Side-chain requirements of a minibinder against a bacterial dehydrogenase

A surface that mixes exposed loop backbone, charged side chains and nonpolar helix faces poses a difficult chemical problem: a binder must cover the nonpolar area while compensating any polar group that it strips of water. The target here, a bacterial dehydrogenase, presents such a surface to a 75-residue minibinder.

Target sequence: MGGVPTMVMTGGSSGFGAIAARRLARSGDTRLVLGSRRAAAVGESIPMDLTELDSVRAFAAAVRERLGGTPVDALVLNAGLVRPDASGRTAAGFETTFAVNHLAQYLLLRLLLFDLADGATVVLTTSGTHDPATGASLTTPRHADAALLAHPDRDPGLGTRPGKAGQHAYTASKLCAALTVRALAGRPDARARRLTALAYDPGQVFGTGLAQELSLPLRTAWSLFGTPVLGWPLRRFSRTLNTRADAGNALADLALGRVAPPSGRTYAALRRGRLTWTDPSELARRDDLAEALWRDSARLVGLPE

Starting binder sequence: GEESPEERDERITELVEMYWNMLDALKIVYKAAMLFAKKLGKSEKVKKLIEKIYKAGKKFITYNFKKDYDRMFGG

Predicted starting complex, target first:
Amino acid sequence: MGGVPTMVMTGGSSGFGAIAARRLARSGDTRLVLGSRRAAAVGESIPMDLTELDSVRAFAAAVRERLGGTPVDALVLNAGLVRPDASGRTAAGFETTFAVNHLAQYLLLRLLLFDLADGATVVLTTSGTHDPATGASLTTPRHADAALLAHPDRDPGLGTRPGKAGQHAYTASKLCAALTVRALAGRPDARARRLTALAYDPGQVFGTGLAQELSLPLRTAWSLFGTPVLGWPLRRFSRTLNTRADAGNALADLALGRVAPPSGRTYAALRRGRLTWTDPSELARRDDLAEALWRDSARLVGLPE
Amino acid sequence: GEESPEERDERITELVEMYWNMLDALKIVYKAAMLFAKKLGKSEKVKKLIEKIYKAGKKFITYNFKKDYDRMFGG
């Protein structure tokens, strides 16, 4: 009898990620290792601060020590954050959204790449907001230039609007997730080992309860514009809306291999609670951008290309 | 219990996404109103009024978002 499947996950301590983590932990005898700043409700938690690259290195080392040579059957890079602007910097001087959503995930992937089992699955959470074809109205990513995303004050194309810069930081970081999956899937060593590299778009996922914390003016505005109940002429929003349960369960199903990609597909989008295999944006399909991002990210995080 | 950093980031994400969705919905309503005004041949005064209302709505939502953001997450 072989051992239980071993899984390593970021972003499993809250939101739909916590739902995914619970499903992974309950899917018959899996071993789930979570990276988070505080202990998760399920699995084996190892402390990790995604704003600190040395913390990511320490996490990877702790994973290897704990697993003792046991290969990783799934790596789920789900952690992410949003900021209203692009003014935050990590201790290394990198813009916070890019550092957390991309550089930390990329570093962890690279550090554990050779600990992955043959046939292992790698899932990176992306967002349809990187692709205007999904109906998203956020600032379309203009590029995936790692140096400019790390140092947005050097990007002449961003202009001076802090909210637009925040949107770009987020949407570009999710473009980077799709490009990272493309770069990984294209590697000869990943192909030889039959790794499955996936980008997962959960759609828009809203928790219950936050609307209750809004001040009256914003709560009223949300009631008028932000829900399908009062926004029937504006129902574009319903095309991508998913519950936390559906988003978490779909992520877990991908990690467990219960939903396999069709040949040549790497991008899974959750629509009305069901996974659909589709194309990411035009930029996300460019091999030259995927290769440049992989190389330049390695330089930023101190890895060989 | 005490909110984890990950739970805080999830709540920030939800608030910011709600804000972005509200601005988007307002923009859709604005574009529809402007198209309707143009099809009916409404005066430049009417079109300018529609634009003023849209800009006022953006300011209202943005101001209140900043207040709620600072109250919940500003320290």

Binder helix 1 runs along the site, while helix 2, which includes positions 60 to 72, meets it near target P84 and E213 to L218. Mutations always refer to the binder, and residues numbered above 75 always belong to the target. All structures and binding effects are computed by a model rather than measured. Each trial is compared with the parent sequence, the best design up to that point.

Trial 1. N21->Q lengthens a helix 1 amide that hydrogen bonds to target Q204. The mutation is predicted to strengthen binding and enters the parent sequence. Q21 bonds instead to the backbone of target V205, and binder D24 gains a bond to the S137 backbone. The extra methylene probably lets the amide reach a better-placed partner.

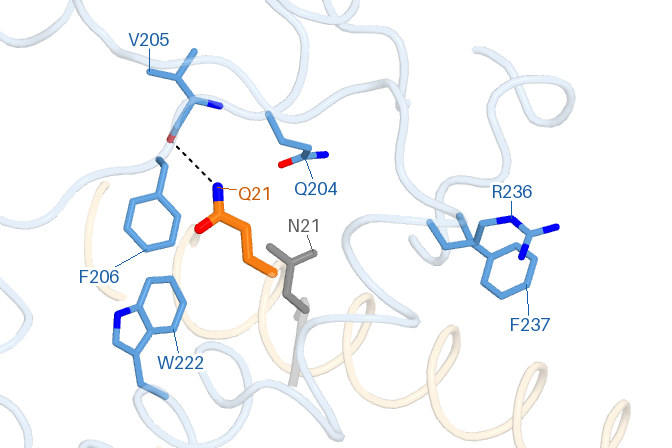
N21->Q, with the old side chain gray, the new one orange and target residues, including Q204, V205 and F206, blue. The close-ups each come from a single predicted structure, whose polar contacts are dashed; the text goes by what most predictions agree on, which may be fewer bonds.

Trial 2. V29->L enlarges a helix 1 residue that only grazes target F225 and L230. The calculation is essentially indifferent, so valine stays. Leucine rests against both residues and also reaches P233 and L234, while binder F36 loses contact with target W232. Fuller local packing does not necessarily improve the interface as a whole.

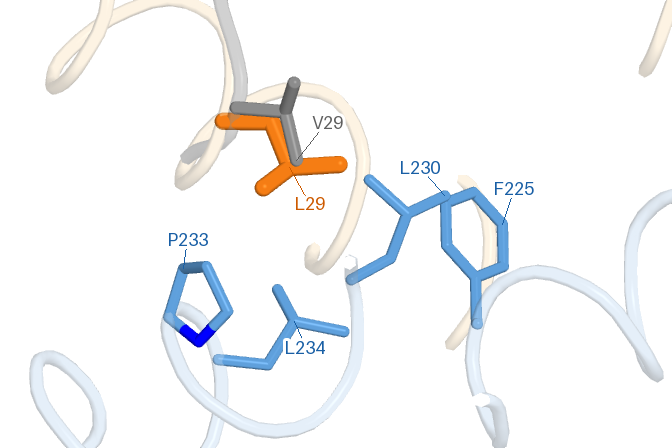
V29->L beside target F225, L230, P233 and L234.

Trial 3. E14->Y, F36->E and F65->D are made together. Binder E14 pairs with target R244 and hydrogen bonds to the G209 and L210 backbone, while F36 lies against W232 and F65 against P84. The variant underperforms in silico and is dropped. Y14 keeps only a contact with L210, E36 has no stable partner, and D65 merely brushes L218. Lost polar bonds, lost aromatic packing or both could be responsible.

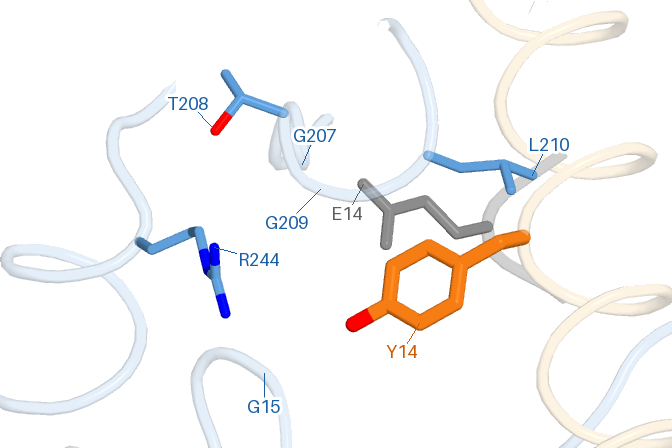
E14->Y with target G207 to L210 and R244.

Trial 4. T13->N and W20->Y alter helix 1 where it meets target V82. Binder T13 hydrogen bonds to that residue's backbone, and W20 sits among V82, L138, Q167 and Y170. The calculation favors the pair, and both are carried forward. N13 keeps the backbone bond, adds one to R83 and touches L81, while Y20 gives up Y170 but bonds to the R83 backbone. Better hydrogen bonding to this loop is a plausible cause, though neither mutation can be credited alone.

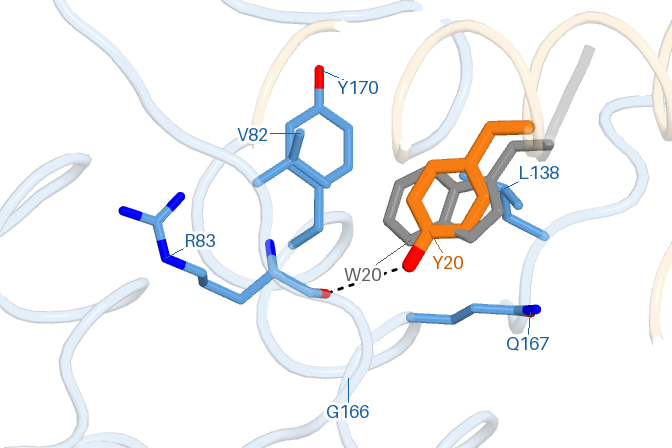
W20->Y among target V82, R83, L138, Q167 and Y170.

Trial 5. M72->R puts a charge on helix 2, where methionine contacts target L210 and E213. Predicted binding hardly changes, and the parent sequence stands. R72 hydrogen bonds to the E213 backbone as its binder neighbor R71 loses such a bond, so one arginine may simply be replacing the other.

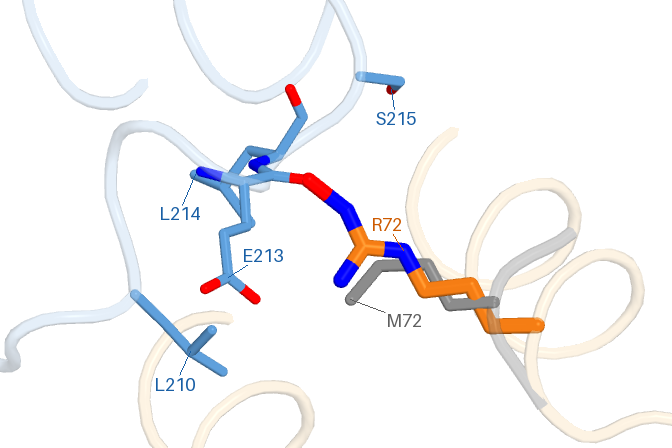
M72->R near target L210, E213, L214 and S215.

Trial 6. L26->I moves the branch point of a helix 1 side chain in marginal contact with target F225. The two isomers perform alike in silico, and leucine is retained. I26 sits more firmly against F225, but binder M22 loses its contact with that ring, suggesting that packing is only redistributed.

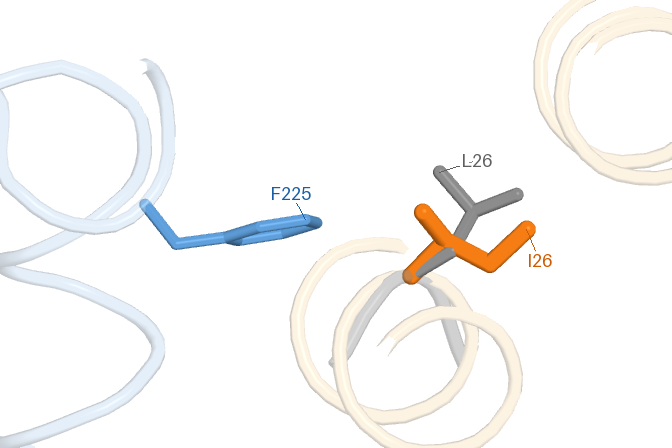
L26->I next to target F225.

Trial 7. E17->M, V29->L and N64->Y change three residues that face nonpolar surface: binder E17 touches target V82, V29 touches F225, and N64 touches P217 and L218. This combination outperforms the parent sequence in silico and replaces it. M17 and Y64 keep the same partners, and L29 extends to L230 and L234. Since V29->L alone is neutral on an earlier background, the gain may come from the less polar side chains at 17 and 64, or from the three acting together.

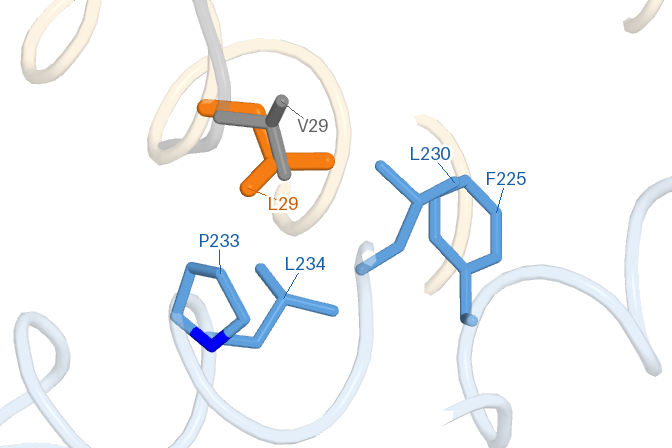
V29->L and the surrounding target residues F225, L230, P233 and L234.

Trial 8. E14->W and D24->H remove two helix 1 carboxylates. Binder E14 engages target R244 and the G209 backbone, and D24 hydrogen bonds to S137 and Q204. By the model, the variant is about as likely to bind as the parent sequence, which is kept. W14 lies against L210 and L214, while H24 touches Q204 and bonds to T240. The new contacts may offset the lost ones, or one mutation may mask the other.

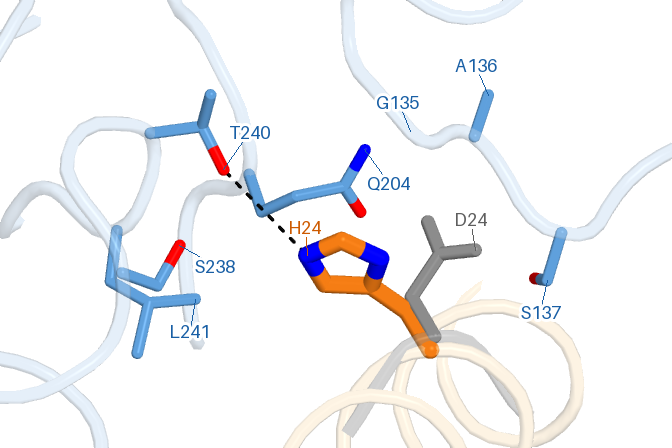
D24->H with target S137, Q204 and T240.

Trial 9. E14->A truncates the partner of target R244, and D68->I replaces a helix 2 aspartate that hydrogen bonds to the side chain and backbone of target S215. Together they are predicted to weaken binding, and neither is kept. A14 still touches L210, and I68 still touches L214, S215 and L218. Because packing survives, the missing polar interactions are the likelier explanation.

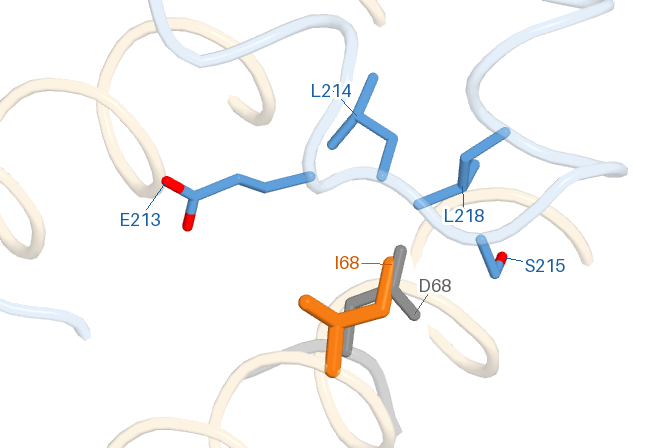
D68->I beside target E213, L214, S215 and L218.

Trial 10. D9->S shortens a helix 1 residue that forms salt bridges with target R37 and R83, and Y20->M replaces the ring lying against V82, L138 and Q167. The result is disfavored by the calculation and set aside. S9 manages only a hydrogen bond to R83, while M20 loses Q167 and the bond to the R83 backbone. Either mutation could loosen the hold on this loop.

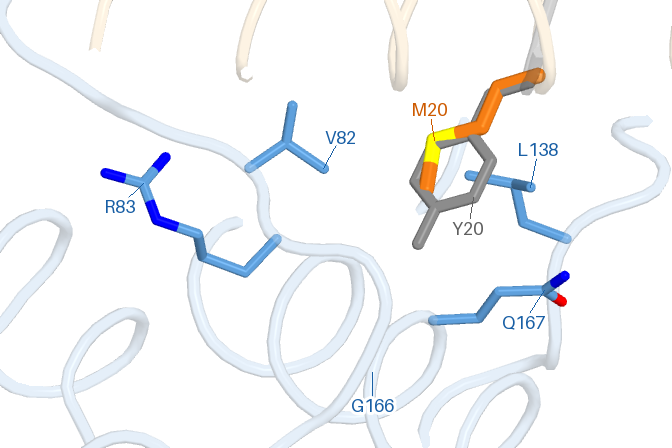
Y20->M among target V82, R83, L138 and Q167.

Trial 11. V16->W and Y20->V shift bulk by one helical turn, accompanied by M72->I. Binder V16 contacts target V82 to P84, Y20 spans V82, L138 and Q167, and M72 touches L210 and E213. The variant underperforms by a wide margin in silico and is discarded. W16 takes over the former partners of Y20 and adds Y170, V20 keeps only L138, and I72 keeps only E213. Binder D9, I12 and N13 also lose contacts, suggesting that the relocated bulk disturbs the seating of helix 1.

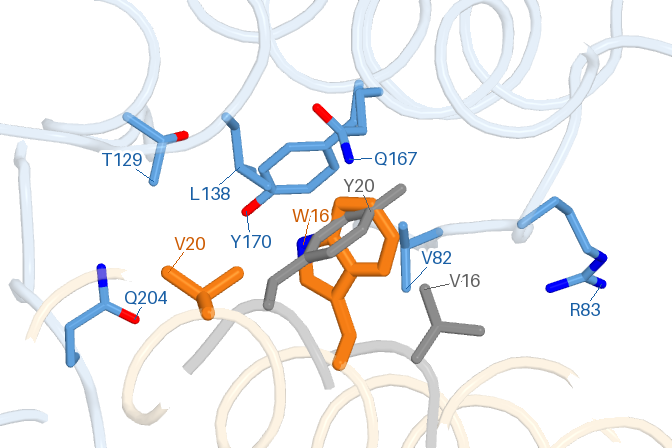
V16->W and Y20->V with target V82, R83, L138, Q167 and Y170.

Trial 12. M17->Q places an amide against target V82, and D68->S shortens the residue that bonds to S215 while touching L214 and L218. The model finds this design less likely to bind, so the parent sequence remains. Q17 still meets V82, and S68 keeps the hydrogen bonds but loses the packing. Poorer nonpolar contact at either position may be the cause, although binder E14 also loses its salt bridge.

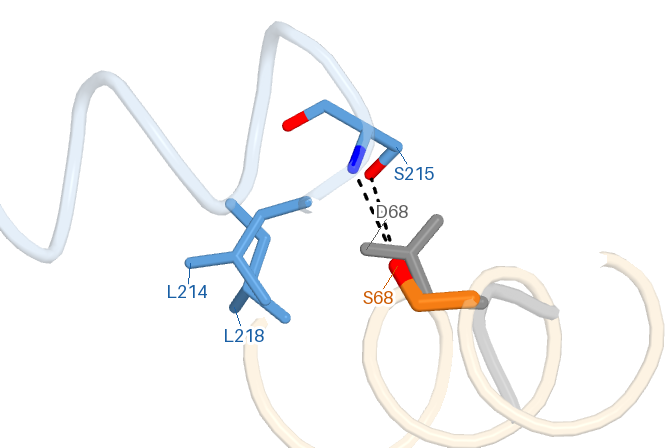
D68->S near target L214, S215 and L218.

Trial 13. L15->K, L23->E and L26->K put charges in place of three helix 1 leucines that only skim the target, near L210, S137 and F225 respectively. Predicted binding weakens sharply, and none is retained. The lysines find no stable target partner, and E23 just grazes S137. Binder R11 and E14 both lose contact with L210. These contacts hardly explain so large an effect, and the leucines may instead support the binder's own fold.

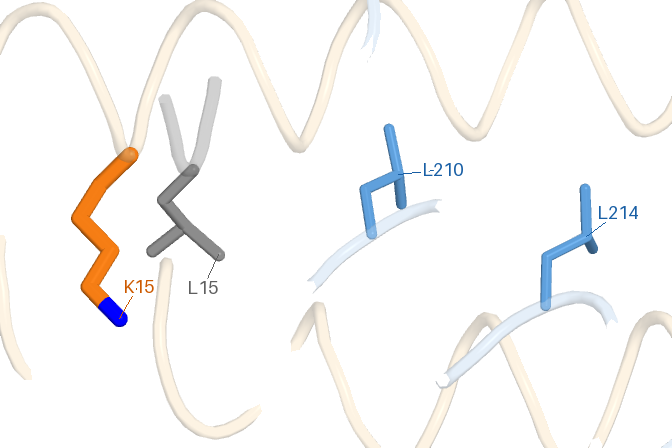
L15->K with target L210 and L214.

Trial 14. E14->T, V16->F and R71->E alter the binder residues that, in turn, pair with target R244, lie against V82 to P84, and bond to the E213 backbone. The calculation strongly disfavors the set, which is dropped. T14 touches G209 and L210 without polar bonds, F16 loses R83, and E71 disengages. Binder Y20 and F65 also lose contacts with R83 and P84. Crowding at position 16 would agree with trial 11, but repulsion between E71 and target E213 could contribute.

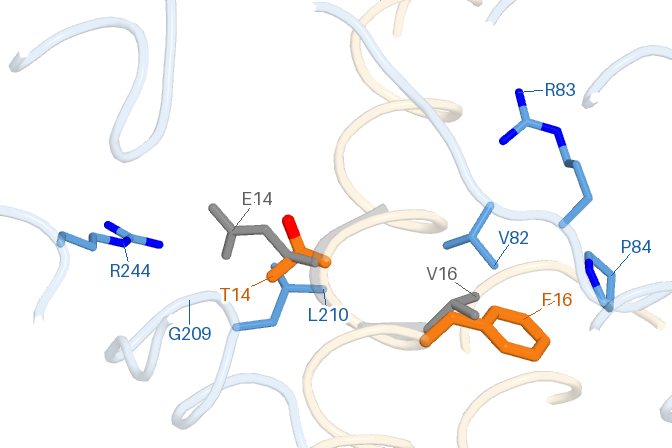
E14->T and V16->F beside target V82 to P84, G209, L210 and R244.

Trial 15. Y64->W enlarges the helix 2 ring resting on target P217 and L218, and M72->Q replaces the methionine beside L210 and E213. No appreciable difference emerges in silico, and the parent sequence is unchanged. W64 keeps the same partners, and Q72 trades packing for a bond to the E213 backbone. Both positions appear to allow some latitude.

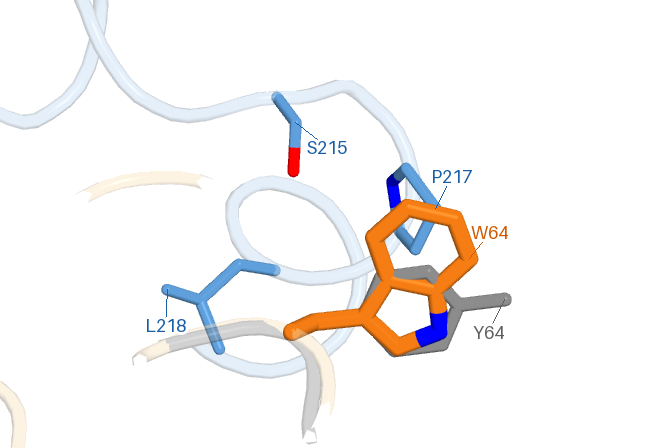
Y64->W near target S215, P217 and L218.

Trial 16. N13->Q adds a methylene to the amide that hydrogen bonds to target R83 and the V82 backbone. This single mutation is predicted to weaken binding and is not adopted. Q13 loses both bonds and touches only L81, while binder I12, E14 and Y20 also lose interactions. The extension that helps at position 21 probably overshoots the loop here.

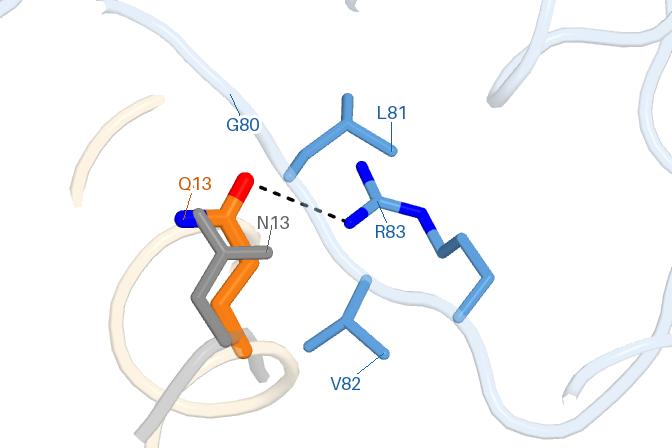
N13->Q with target G80, L81, V82 and R83.

The best design overall is the parent sequence established in trial 7, which carries T13->N, E17->M, W20->Y, N21->Q, V29->L and N64->Y. It far outperforms the starting binder in silico, and its interface is predicted with confidence.

Final binder sequence: GEESPEERDERINELVMMYYQMLDALKILYKAAMLFAKKLGKSEKVKKLIEKIYKAGKKFITYYFKKDYDRMFGG

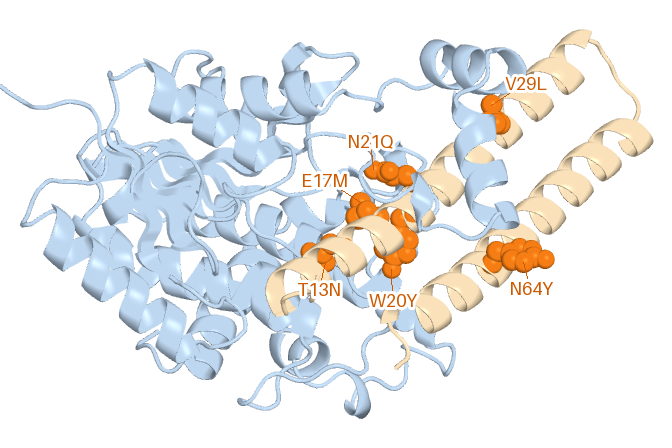
The final complex, with the target pale blue, the binder pale orange and side chains that differ from the start as orange spheres.

The predictions favor a binder that meets the target's loops with polar groups of matching reach. The clearest evidence, from single mutations, is for asparagine over glutamine at binder position 13 and the reverse at 21. Combined mutations suggest a compact valine at 16 and a tyrosine at 20 beside target V82, an acid at 9 facing target R37 and R83, and an aspartate at 68 that both packs and bonds around S215. Binder E14 and D24 supply further polar bonds, although their joint replacement by tryptophan and histidine is tolerated.

On nonpolar surface, the favored design places methionine at 17, leucine at 29 and an aromatic ring at 64, with the untested M18, M22 and I28 covering more of the target's hydrophobic residues. Position 72 accepts arginine or glutamine without benefit. The combinations to avoid, by the model, are those that strip polar partners from the loops without compensation and, above all, those that put a large aromatic at 16 or charges in place of the leucines at 15, 23 and 26.